The target is the uncharacterized protein AF_0022 from Archaeoglobus fulgidus.

Target sequence: MKVKVTLSAVQFRSLVDYESRSFHLDLGEGSTLGDAVRAVEEMLSAEIEPLLERGNVRIMMNNSLVDYQKEKNRVLNDGDALIFITPISGG

Starting minibinder: EPLYFENIDEMLQGIDYLNKHYGYSVKEFDEEELFDEVSGANSKEEAFEELKIYVKFIQLEQQ

Nothing here is measured experimentally; all structures and binding effects are computational predictions.

## Step 1: positions 37 and 40

The binder changes p.Glu37Leu/p.Gly40Tyr are predicted to strengthen binding slightly over the starting design. In helix 2, Leu37 keeps the backbone hydrogen bond to target Arg13 and the contact with Ile88, but gives up Val10 and Thr86. In the following loop, Tyr40 rests against target Arg13, which glycine only grazed, so the ring may add useful buried surface. This design becomes the reference, on which further changes are made and judged.

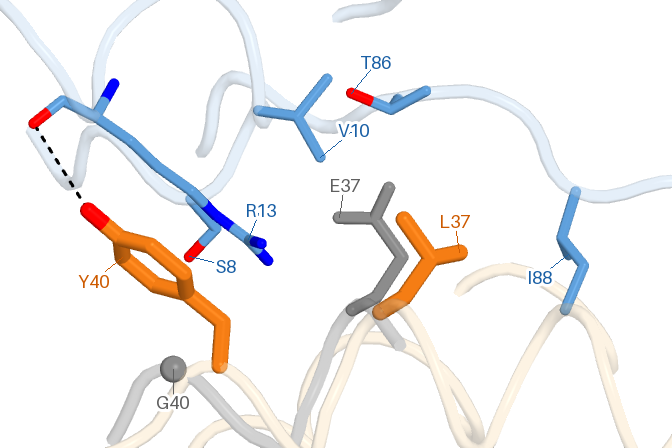
p.Glu37Leu/p.Gly40Tyr near target Val10, Arg13 and Ile88, with old side chains gray, new ones orange and target residues blue. The close-ups each come from a single predicted structure, whose polar contacts are dashed; the description keeps to bonds found in a majority of the models.

## Step 2: positions 33 and 53

With p.Glu33Trp/p.Ile53Glu, predicted affinity is about unchanged. Trp33, in helix 2, trades glutamate's hydrogen bonds with target Ser89 for one to the Pro87 backbone. Glu53, in helix 3, replaces packing against target Ser8 with a hydrogen bond and forms a salt bridge with Arg21. Binder Glu61 meanwhile loses its salt bridge to target Arg58. Gains and losses may cancel, and the reference stays.

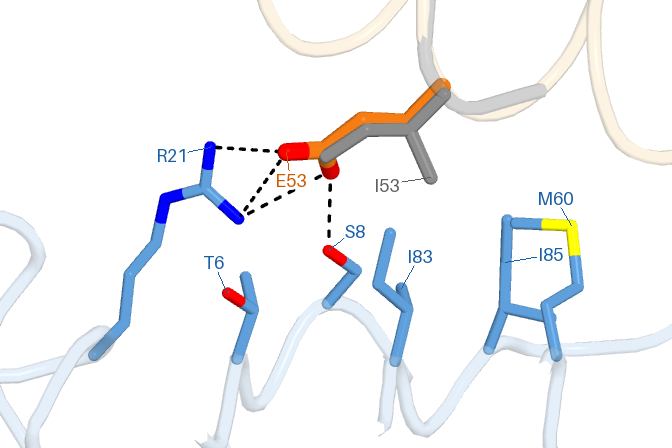
p.Ile53Glu with target Ser8, Arg21 and Ile85.

## Step 3: positions 56 and 60

The p.Lys56Trp/p.Leu60His variant is predicted to bind worse. In the reference's helix 3, Lys56 hydrogen-bonds to target Asn63, and Leu60 lies against target Met60, Asn63, Ser64 and Leu65. The variant cannot be placed reliably, so its contacts are unknown. The rigid rings may fit this patch poorly. Neither change is kept.

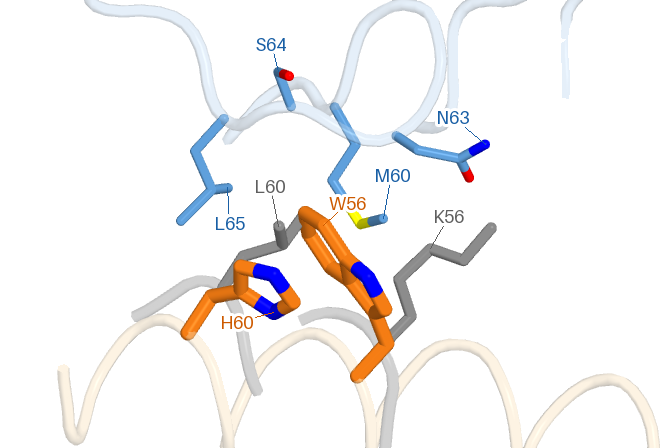
p.Lys56Trp/p.Leu60His with target Met60, Asn63, Ser64 and Leu65.

## Step 4: positions 41 and 57

The calculation favors p.Ala41Gly/p.Phe57Tyr. Tyr57, in helix 3, retains phenylalanine's contacts with target Met60, Leu65, Ile85 and Pro87, a hydrophobic patch suited to an aromatic ring, but loses Arg58 and Ile88. Loop residue Gly41 brushes target Tyr18, whereas alanine had no stable contact. Binder Tyr40 now reaches target Arg21, while binder Asn42 and Tyr54 gain hydrogen bonds to target Glu19 and the Thr86 backbone, respectively. The benefit may come from this wider resettling. The pair enters the reference.

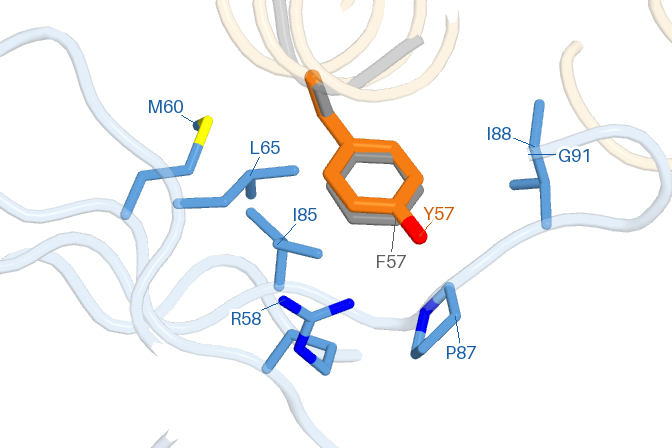
p.Phe57Tyr among target Met60, Leu65, Ile85 and Pro87.

## Step 5: positions 30 and 53

Predicted affinity falls with p.Asp30Asn/p.Ile53Gln. Loop residue Asn30 turns a marginal contact with target Ser89 into a hydrogen bond between backbones, but binder Glu33 loses its own bonds to that serine. Gln53 gives up isoleucine's contact with target Ser8 and only skims Met60, Ile83 and Ile85. An amide without a partner may be costly beside these nonpolar residues. The reference stands.

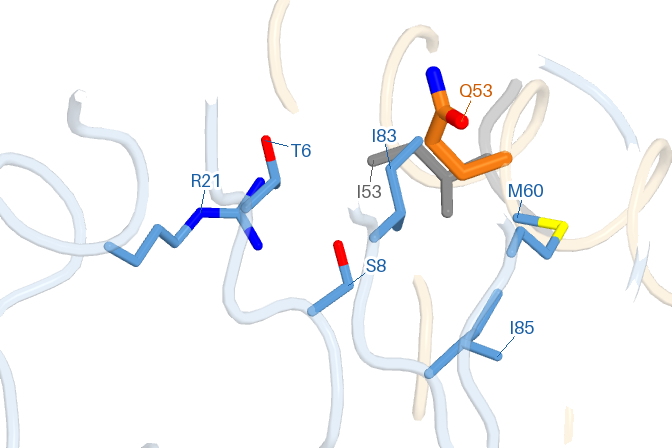
p.Ile53Gln with target Ser8, Met60, Ile83 and Ile85.

## Step 6: positions 40 and 46

The pair p.Tyr40Trp/p.Glu46Gln is computed to be slightly favorable. Trp40 covers target Arg13, Tyr18 and Arg21 as tyrosine did, and its larger ring also reaches Val16 and Asp17. In helix 3, Glu46 sat close to the like-charged target Glu19; neutral Gln46 hydrogen-bonds to it and stays against Tyr18. Broader packing and less repulsion plausibly outweigh the losses, which include binder Asn42's bond to Glu19. Both changes carry forward.

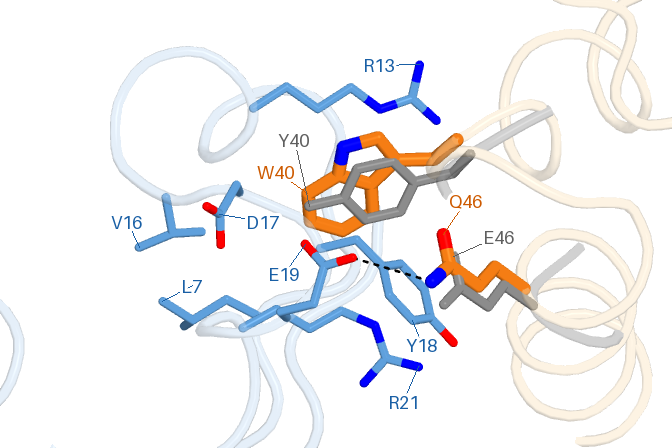
p.Tyr40Trp/p.Glu46Gln with target Arg13, Val16, Asp17, Tyr18 and Glu19.

## Step 7: positions 30 and 61

Introducing p.Asp30Trp/p.Glu61Phe is predicted to weaken binding. Where aspartate made little contact, Trp30 engages target Ile88, Gly90 and Gly91. In helix 3, however, Phe61 loses glutamate's salt bridge to target Arg58 and hardly reaches Leu65. Binder Trp40 also leaves target Tyr18 and Arg21, and binder Gln46 loses its bond to Glu19. Contacts with the probably flexible target tail seem not to repay these losses, and the pair is dropped.

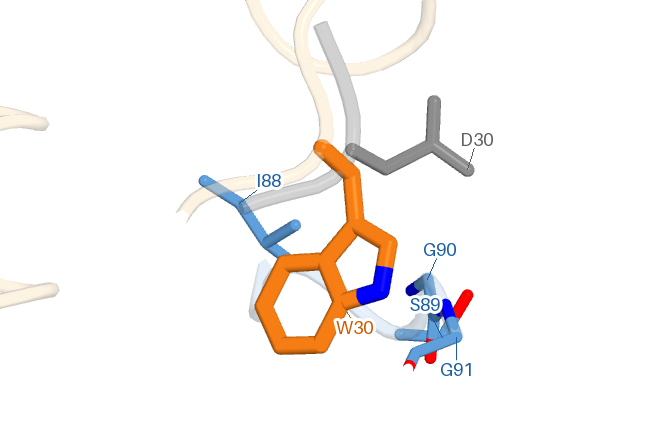
p.Asp30Trp beside target Ile88, Ser89, Gly90 and Gly91.

## Step 8: positions 46 and 54

The combination p.Gln46Glu/p.Tyr54Thr is disfavored by the calculation. Glu46 replaces the hydrogen bond to target Glu19 with a nearby like charge. Tyr54, in helix 3, bonded to the backbones of target Ser8 and Thr86 while lying against Ile85 and Ile88; threonine loses those bonds and scarcely meets the isoleucines, probably because it is too short. Either change could be responsible, and the reference is retained.

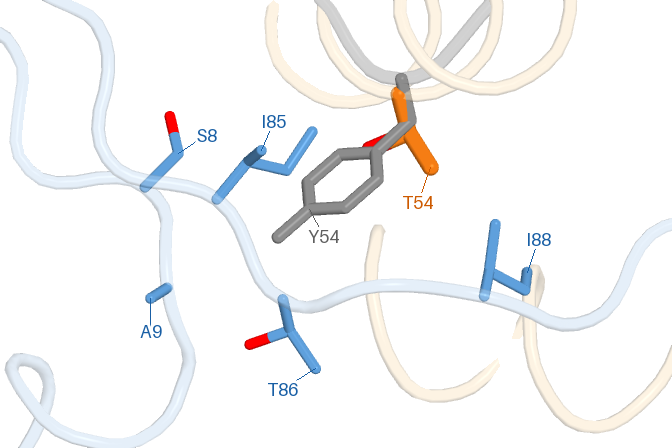
p.Tyr54Thr with target Ser8, Ile85, Thr86 and Ile88.

## Step 9: positions 33 and 61

Making p.Glu33Gln/p.Glu61Met leaves predicted binding much the same. Gln33 keeps target Ile88 and the bond to the Ser89 backbone, exchanging the serine side chain for the Pro87 backbone. Met61 stays on target Leu65 without the Arg58 salt bridge. That bridge may be dispensable, though a new backbone bond from binder Asp30 to target Ser89 could mask a cost. Neither change is adopted.

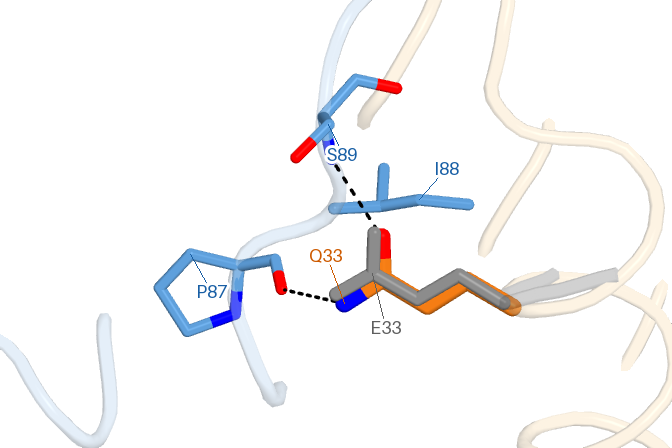
p.Glu33Gln beside target Pro87, Ile88 and Ser89.

## Step 10: positions 30 and 40

The p.Asp30Val/p.Trp40Tyr design is predicted to bind far worse. No dependable arrangement of the complex emerges, so contacts cannot explain the drop. Tyrosine offers less surface than Trp40, and although Asp30 only grazed target Ile88 and Ser89, branched valine might distort its loop. The reference is unchanged.

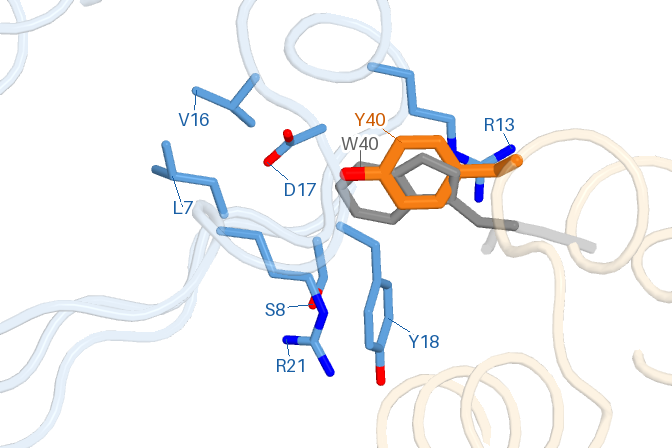
p.Trp40Tyr with target Arg13, Val16, Asp17, Tyr18 and Arg21.

## Step 11: positions 39, 60 and 61

With p.Ser39Asp/p.Leu60Ile/p.Glu61Leu, predicted affinity rises. Leu61 gives up the salt bridge to target Arg58, keeps Leu65 and adds Ile88 and Gly91. Ile60 holds target Asn63 and Leu65 but releases Met60 and Ser64. Loop residue Asp39, like serine, only brushes target Arg13. Wider nonpolar packing by Leu61 is a plausible cause, though it is not tested alone. All three changes join the reference.

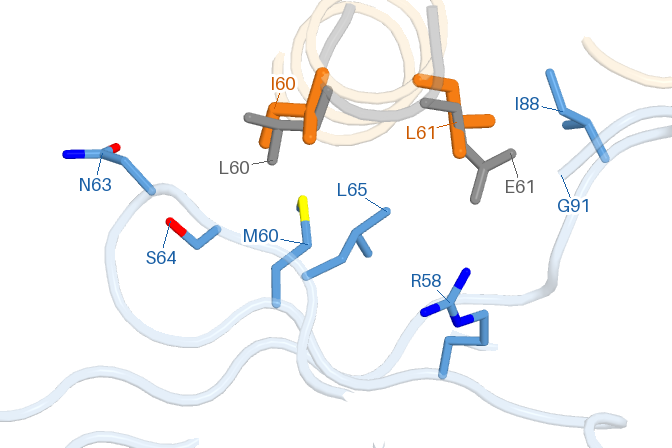
p.Leu60Ile/p.Glu61Leu with target Arg58, Asn63, Leu65, Ile88 and Gly91.

## Step 12: positions 40, 46 and 60

The set p.Trp40Tyr/p.Gln46Glu/p.Ile60Leu is computed to be unfavorable. Tyr40 misses target Val16 and Asp17, and Glu46 again brings a negative charge near target Glu19 in place of a hydrogen bond. Binder Glu50 gains a salt bridge to target Arg13 but loses packing against Tyr18 and Arg21. Leu60 recovers target Met60 and Ser64, apparently without making up the difference. The set is discarded.

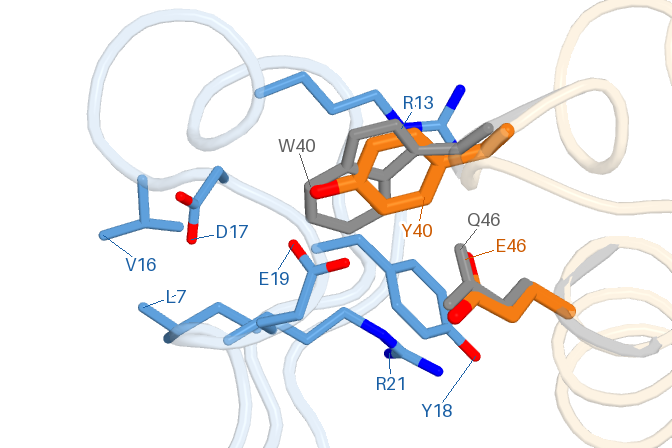
p.Trp40Tyr/p.Gln46Glu with target Val16, Asp17, Tyr18 and Glu19.

## Step 13: positions 50, 60 and 61

After p.Glu50Tyr/p.Ile60Met/p.Leu61Tyr, predicted affinity falls sharply. The binder's placement is too uncertain to assign new contacts. In the reference, Glu50 of helix 3 hydrogen-bonds to target Ser8 and forms a salt bridge with Arg21, which neutral tyrosine cannot reproduce. The other replacements might also crowd target Leu65. Their effects cannot be separated, and none is kept.

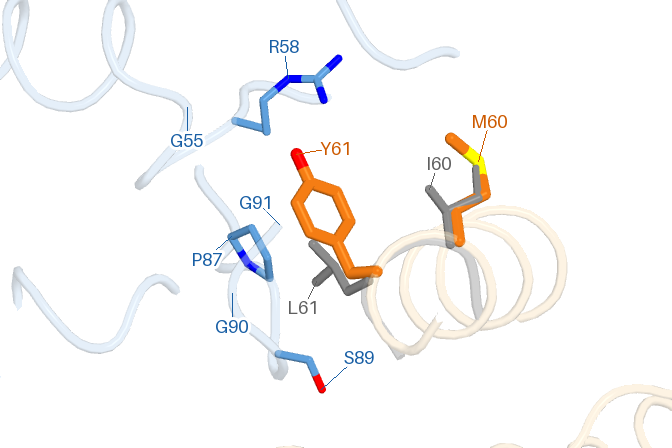
p.Ile60Met/p.Leu61Tyr with target Arg58, Pro87 and Gly91, the old binder superimposed on the new pose.

## Step 14: positions 9 and 40

The changes p.Asp9Glu/p.Trp40Tyr are predicted to weaken binding. Position 9, in helix 1, makes no lasting target contact with either side chain. Tyr40 keeps target Arg13 and Tyr18 but loses Val16, Asp17 and Arg21, and binder Glu50 again shifts toward target Arg13. The smaller ring is the likelier cause, though an indirect effect of Glu9 is possible. The reference stays.

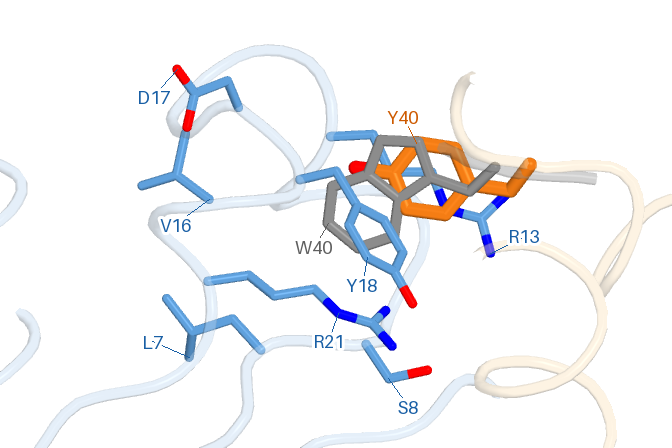
p.Trp40Tyr beside target Arg13, Val16, Asp17, Tyr18 and Arg21.

## Final design

The best design is the reference from step 11, which differs from the start by p.Glu37Leu/p.Ser39Asp/p.Gly40Trp/p.Ala41Gly/p.Glu46Gln/p.Phe57Tyr/p.Leu60Ile/p.Glu61Leu. It is predicted to bind far better than the start, with moderate confidence in the modelled interface.

Final sequence: EPLYFENIDEMLQGIDYLNKHYGYSVKEFDEEELFDLVDWGNSKEQAFEELKIYVKYIQILQQ

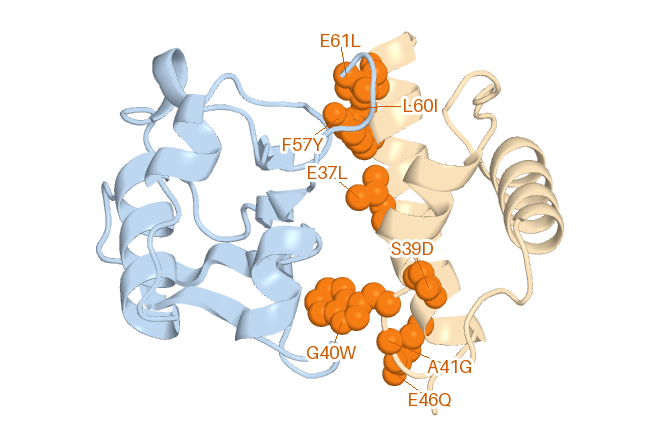
The final complex, with the target pale blue, the binder pale orange and side chains that differ from the start as orange spheres.

## What the target wants

Because changes come in groups, preferences at single positions are inferences. Around target Arg13 to Arg21, the predictions favor a broad aromatic at binder position 40, tryptophan over tyrosine, and a neutral hydrogen-bonding residue at 46 facing target Glu19. Binder Glu50 supplies the countercharge to target Arg21.

On the target's hydrophobic patch around Leu65, Ile85 and Ile88, they favor binder tyrosines at 54 and 57, with Tyr54 also bonding to the target backbone, and aliphatic residues at 60 and 61. Binder Glu33 hydrogen-bonds to target Ser89, but this position appears tolerant of substitution.

The predictions argue against an acid at binder position 46, a short side chain at 54, and rings at 50, 56, 60 or 61. Every variant replacing binder Asp30 is also disfavored, even when it adds contacts, so a local gain needs weighing against losses across the interface.